Substitutions in a minibinder against MraZ

The target is the transcriptional regulator MraZ from Desulfovibrio.

Target sequence: MAGKRGKNGRDSASLQAGGKKWQIVTKDGSSCPSRRKQVAVRKLFTKSSQRSLDDKGRLMLPAAFREALTAESGGTFWLTCLYGRLVAYLPDEWDALVEELYRIPAPSPALVRFCAKVVGLAEELSCNRQGRVRIPQPLLKEAGIAVTAGAGAQVMVIGMYSRFEIWDLERFNAIDTGDVSAELAAKGLSIGL

Starting binder sequence: MLSREERFERSVRQHLFFINLAARYKAETARKGGEGAPEAIAQYSEALEILIKALERTIKKHQ

Modelled complex:
């Protein structure tokens, strides 16, 4: 058990403070001291759709998302809240996220509170055969999704390839991206926009 | 894929790690004092409450 994963009981701060950072591993194997980042992005959750939550917090996931969950994890996923929206992770992706949080050296008070909320609000959920899932009220509250008795709420369910997100519909529709064309041009990016 | 028992044990350990971290930083803030100490202490206390409740849920759900 302790030796499988998450065995960071070496008071990880001191050992992880050995300078491990993000880095890119070249194909010849030379690298800075960091982990490999050449993993293909899994395209499990794509497209977006507006959905309704009922007043019990129940949501029907898109059929494609249900199918992906069933295939990858038997229908289970972790749900937490980041920056005002819900984010759903496959179990292996969730474990990897928490390991990254665990390894942050010398975190500020704000970062400690952020990590505590991310981990403490997270719930392992399962969808049923039709794709129905019940979202716990603390997560709905944290994401600003106001469920009205008898009327529920409207959300946007968004595929983000290896994970998906659930936003309050009005907040999602209110996102202002501004005009970023000058920044994109300055950074040498050409996007078929 | 982790077994159900392995996921439970990992979750408990991770919650306890962040509980201890928040408790340590709360105590250090209380010892040092200074401007902003009451607010920081309240923030650490909020983190502890969240994590302890989450750990209780995790244990209850596993049983």
């Amino acid at each position: 058990m302790a030796g499988k994963r998450g065995k960071n009981g070496r008071d990880s701060a001191s050992l992880q403070a050995g300078g491990k950072k993000w880095q890119i591993v070249t194909k010849d194997g030379s690298s800075c001291p960091s982990r490999r980042k050449q993993v293909a992005v899994r395209k499990l959750f794509t497209k977006s759709s507006q959905r309704s939550l009922d007043d019990k917090g129940r949501l029907m996931l898109p059929a494609a998302f249900r199918e992906a969950l069933t295939a990858e994890s038997g229908g289970t996923f972790w749900l937490t809240c980041l920056y005002g929206r819900l984010v759903a992770y496959l179990p292996d992706e969730w474990d990897a996220l928490v390991e990254e949080l665990y390894r942050i050296p010398a975190p500020s008070p704000a970062l400690v509170r952020f990590c505590a909320k991310v981990v403490g609000l997270a719930e392992e959920l399962s969808c049923n055969r039709q794709g129905r899932v019940r979202i716990p009220q603390p997560l709905l509250k944290e994401a600003g999704i106001a469920v009205t008795a008898g009327a529920g709420a409207q959300v946007m369910v968004i595929g983000m390839y290896s994970r998906f997100e659930i936003w309050d519909l009005e907040r999602f529709n209110a996102i202002d991206t501004g005009d970023v064309s000058a920044e994109l041009a300055a950074k040498g990016l050409s996007i078929g926009l | 894929m982790l077994s159900r028992e392995e996921r439970f044990e990992r979750s408990v350990r991770q919650h306890l790690f962040f509980i201890n971290l928040a408790a340590r930083y709360k105590a250090e803030t209380a010892r040092k004092g200074g401007e902003g100490a009451p607010e920081a202490i309240a923030q650490y206390s909020e983190a502890l409450e969240i994590l302890i409740k989450a750990l209780e849920r995790t244990i209850k759900k596993h049983q």

All structures and binding effects described here are computed predictions, not experimental measurements.

The first step is E46D, in the binder's second helix, where E46 grazes target R113. Is it likely to hurt the interaction?

Prediction: No, the interaction probably stays about the same, and the starting design remains the parent, the best design so far. Aspartate keeps the charge on a shorter side chain, but the modelled complex is too uncertain to show its contacts.

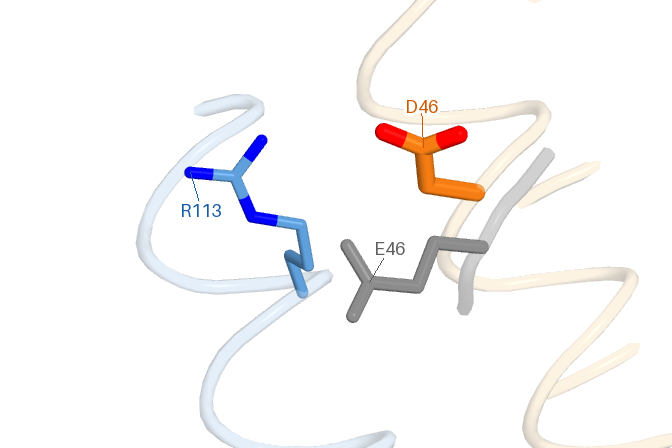
E46D beside target R113, with the old side chain gray, the new one orange and the target residue blue. These views use one predicted model apiece and draw its polar contacts as dashes; some don't hold up in repeat predictions, and the text doesn't count them.

In the first helix, binder E9 has no stable contact, while R10 forms a salt bridge with target D95. Weaker or stronger: the binder with E9F/R10D?

Prediction: Weaker, so both are dropped. No reliable binding arrangement emerges. Placing an acid opposite target D95 plausibly turns attraction into repulsion, though E9F may contribute.

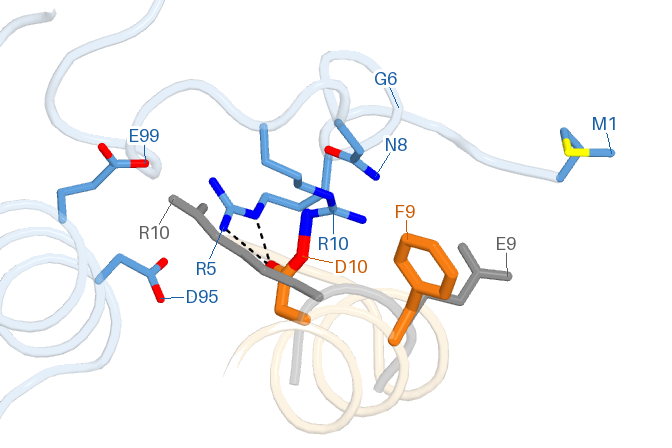
E9F/R10D, with target residues including D95 and E99.

Binder K32 and P38 make no lasting contact with the target. Would you expect K32S/P38A to destabilise the complex?

Prediction: No, stability likely stays about the same, and the parent is retained. Neither new residue engages the target, which probably explains the tolerance.

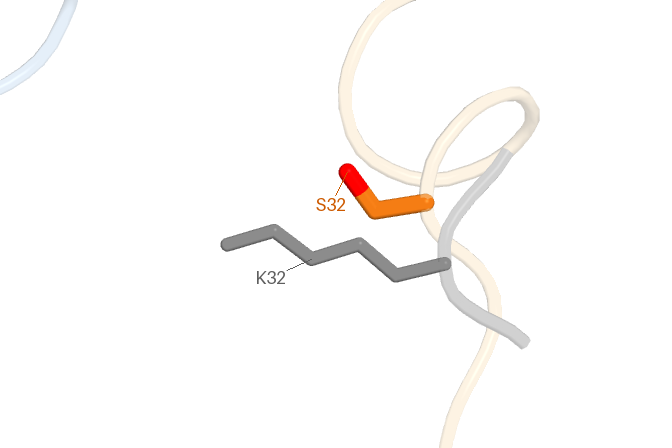
K32S, with no target residue near enough to draw.

Binder M1 brushes target S73, and E46 still grazes target R113. Is M1H/E46D favourable for binding?

Prediction: Yes, and this becomes the parent. D46 forms a salt bridge with target R113, while H1 has no consistent partner here. Binder Q43 gains target A110, and binder A47 loses R113. The bridge is a tempting explanation, but E46D alone is neutral, so the gain seems to need M1H or the combination.

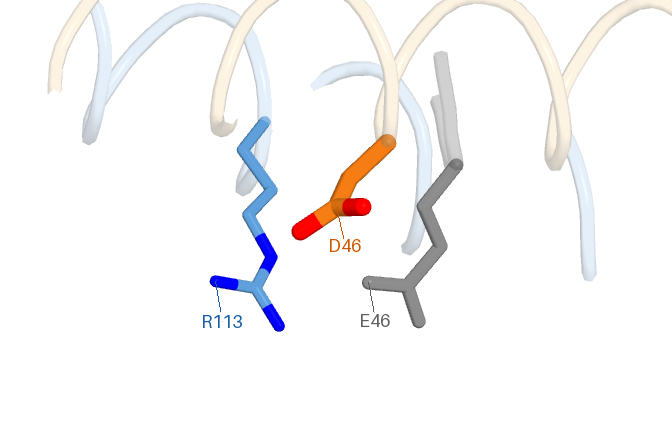
E46D beside target R113.

Binder Q14, in the first helix, rests against target V98. Does Q14L improve recognition?

Prediction: No, recognition is essentially unaffected, and Q14 stays. Leucine reaches target Y102 and V119 as well as V98, so added hydrophobic contact need not mean a better design.

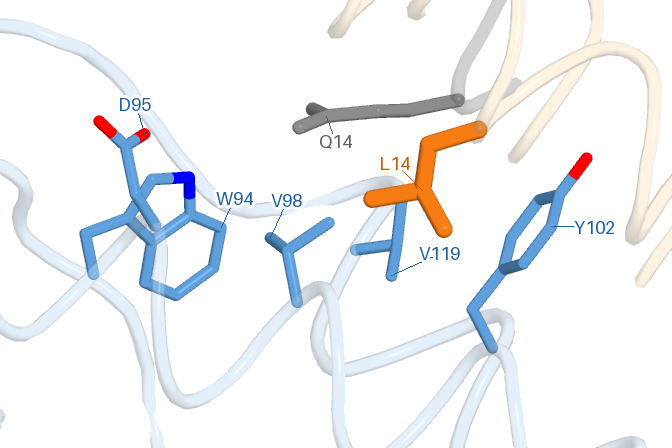
Q14L among target W94, D95, V98, Y102 and V119.

Binder F17 lies against target Y102, and binder L51 against target A116. Is F17Y/L51V likely to hurt the interaction?

Prediction: Yes, it likely does, and the parent stands. The binder's placement becomes uncertain. Shorter valine may leave a gap, or tyrosine's hydroxyl may fit poorly; this step cannot separate the two.

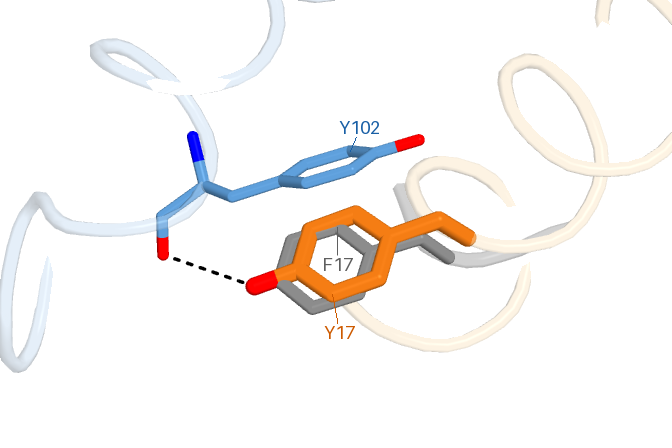
F17Y beside target Y102.

Binder Y25 contacts target P107, while Y44, on the other helix, covers target P109 and V112. Is binding weaker or stronger with Y25L/Y44L?

Prediction: Stronger, and both are carried forward. L44 keeps the same partners, while L25 only skims target P107 and V112. Binder L21 now meets target V112, and binder A47 regains target R113. The smaller leucines may together let the helices settle against this nonpolar patch.

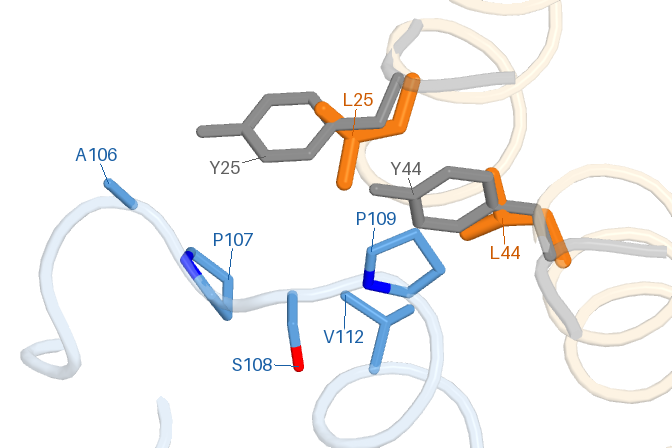
Y25L/Y44L around target P107, P109 and V112.

Binder I50, in the second helix, leans on target K117. Would you expect I50F to destabilise the complex?

Prediction: Yes, the complex is likely destabilised, so I50 stays. The ring touches target A116, K117, G120 and L121, but binder A47 loses contact with target V112. Extra bulk may lift the neighbouring turn away.

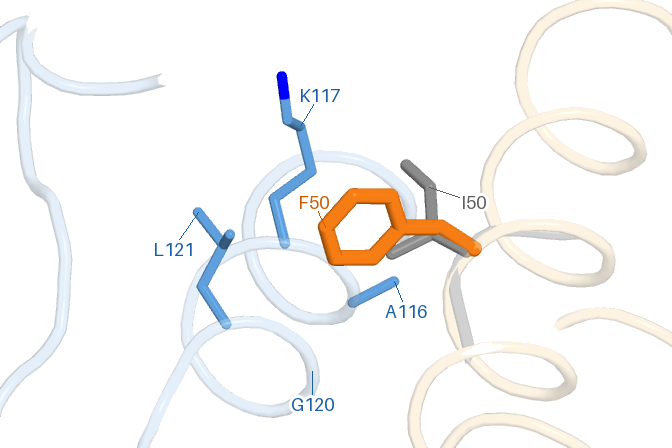
I50F with target A116, K117, G120 and L121, the old binder overlaid on the new pose.

Binder R13, in the first helix, makes only glancing contact with target Y102. Is R13E a favourable change?

Prediction: Yes, strongly favourable, giving a new parent. E13 meets target V25, binder F8 meets target W22, and binder Q14 gains hydrogen bonds to target W94 and D95. These bonds may contribute, but the contacts do not explain why reversing the charge helps so much.

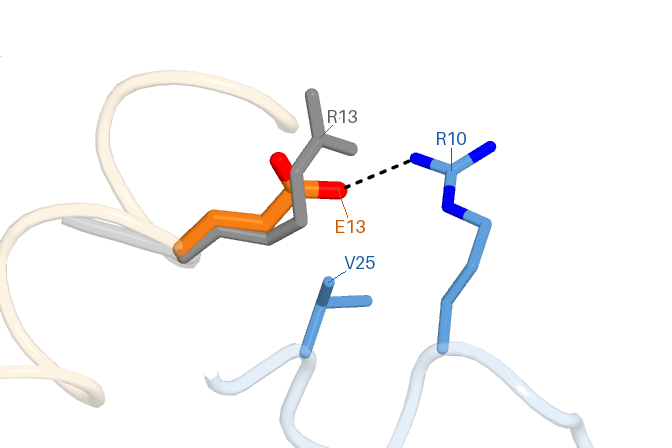
R13E with target R10 and V25, the old binder overlaid on the new pose.

Binder N20 has no regular target partner, whereas A54 sits against target G120. Does N20T/A54Y improve recognition?

Prediction: No, recognition worsens greatly, and the pair is discarded. The binder cannot be placed reliably. Tyrosine may be too large so near the target backbone, although N20T could share the blame.

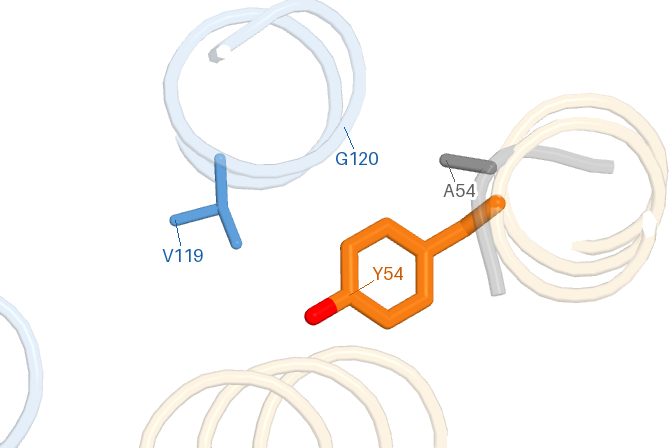
A54Y near target V119 and G120, the variant overlaid on the parent's pose.

Binder A47, in the second helix, nestles against target V112 and R113. Is A47F likely to hurt the interaction?

Prediction: Yes, severely, so alanine stays. There is no dependable structure to inspect, but a space that suits a methyl group probably cannot hold an aromatic ring.

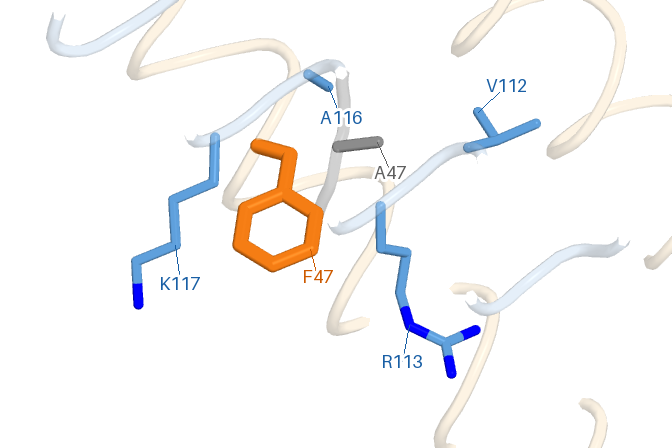
A47F among target V112, R113, A116 and K117.

A54G removes the binder's methyl group facing target G120. Weaker or stronger?

Prediction: Stronger, and this variant becomes the parent. G54 hardly contacts G120, but binder I50 now reaches target G120 and L121, while a salt bridge from binder K61 to target E123 is lost. Although glycine usually costs helix stability, here it may permit a closer approach.

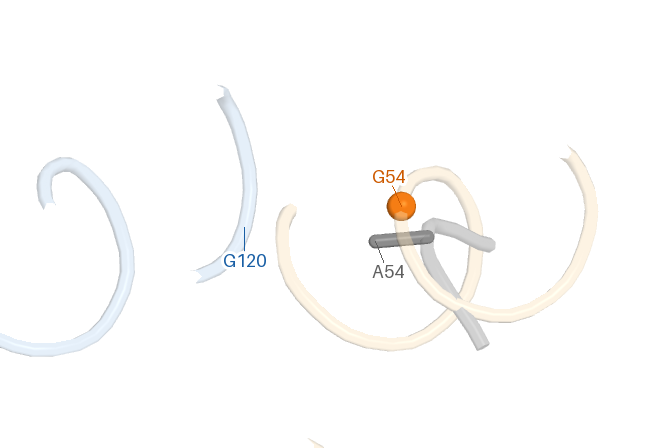
A54G opposite target G120.

Binder H15 touches target V119, and binder L51 touches target A116 and V119. Would you expect H15Q/L51Y to destabilise the complex?

Prediction: Yes, greatly, and neither substitution is kept. The binding geometry is unresolved. Tyrosine may crowd this small hydrophobic surface, though losing the histidine could also matter.

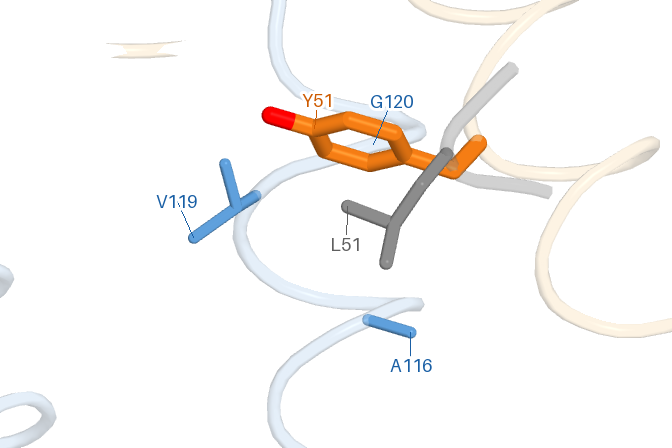
L51Y near target A116, V119 and G120, the variant overlaid on the parent's pose.

Binder F18, in the first helix, sits among target L101, Y102, C115 and V119. Is F18L favourable for binding?

Prediction: No, highly unfavourable, so F18 stays. Leucine retains only V119, and the binder shifts. Binder Q14 loses its hydrogen bonds to target W94 and D95, and binder H15 loses target V119. The ring appears to fill a pocket and thereby position the helix.

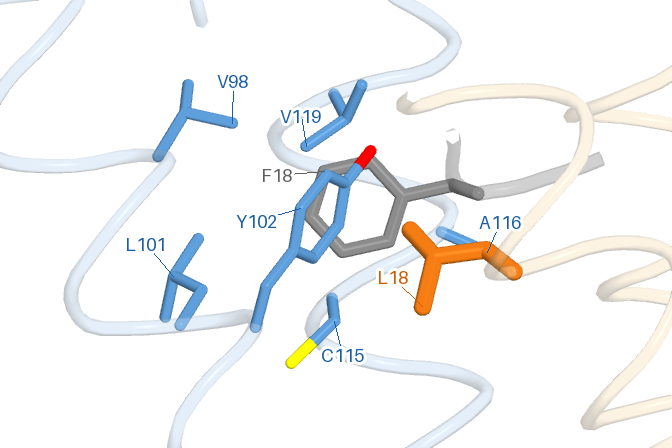
F18L among target V98, L101, Y102, C115, A116 and V119.

Binder R24, also in the first helix, lacks a persistent target contact. Does R24L improve recognition?

Prediction: No, recognition is about the same, and the parent is unchanged. L24 finds no steady partner either. The bridge from binder K61 to target E123 returns without evident benefit.

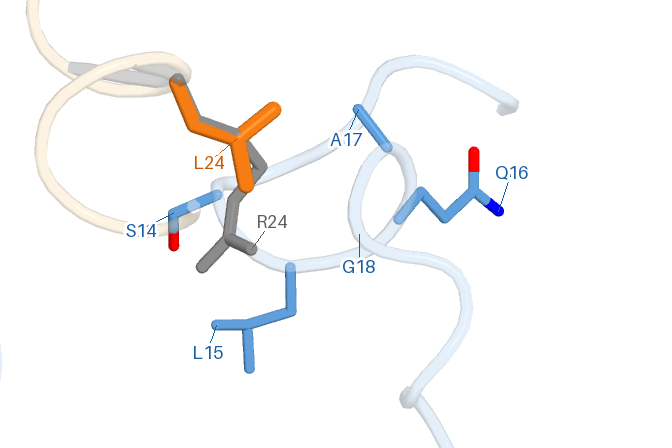
R24L near target S14 through G18, the old binder overlaid on the new pose.

Binder G54 lies just within reach of target G120. Is G54Y likely to hurt the interaction?

Prediction: Yes, severely, and glycine stays. Tyrosine contacts target G120, L121 and P138, and binder K61 bridges to target E123. However, binder I50 loses G120 and L121, and binder Q14 loses its hydrogen bond to target D95. The ring probably wedges the surfaces apart, consistent with glycine outranking alanine here.

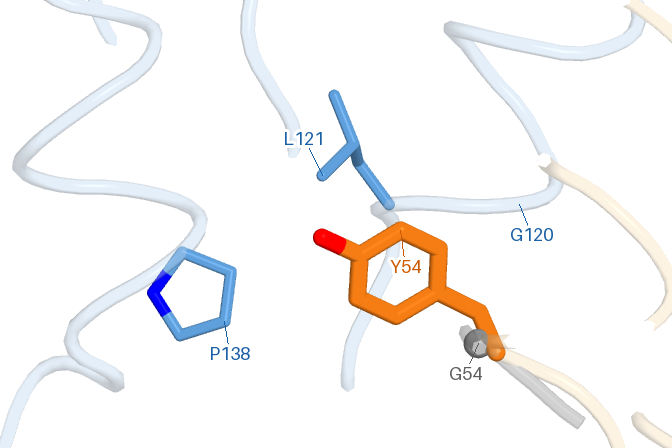
G54Y beside target G120, L121 and P138.

The best design overall carries M1H/R13E/Y25L/Y44L/E46D/A54G. It is predicted to bind far better than the start, with a confidently modelled interface.

Final binder sequence: HLSREERFERSVEQHLFFINLAARLKAETARKGGEGAPEAIAQLSDALEILIKGLERTIKKHQ

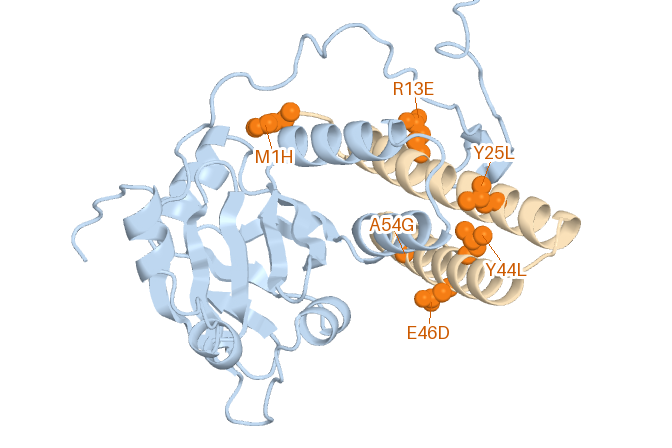
The final complex, with the target pale blue, the binder pale orange and side chains that differ from the start as orange spheres.

On the binder's first helix, the predictions favour an aromatic F18 in the pocket of target L101, Y102, C115 and V119, flanked by H15 and F17. Binder R7 and R10 pair with target E124 and D95, respectively. Binder Q14 hydrogen-bonds to target W94 and D95, and glutamate is preferred to arginine at binder position 13.

Near target P109 and V112, the predictions favour leucines over tyrosines at binder positions 25 and 44, taken together. Along the second helix they favour small residues at 47 and 54 and aliphatic I50 and L51, with binder D46 and R57 pairing with target R113 and E123. They argue against aromatic bulk at binder positions 47, 50 and 54, against shrinking F18 and, less certainly, against tyrosine at 51 or an acid at 10.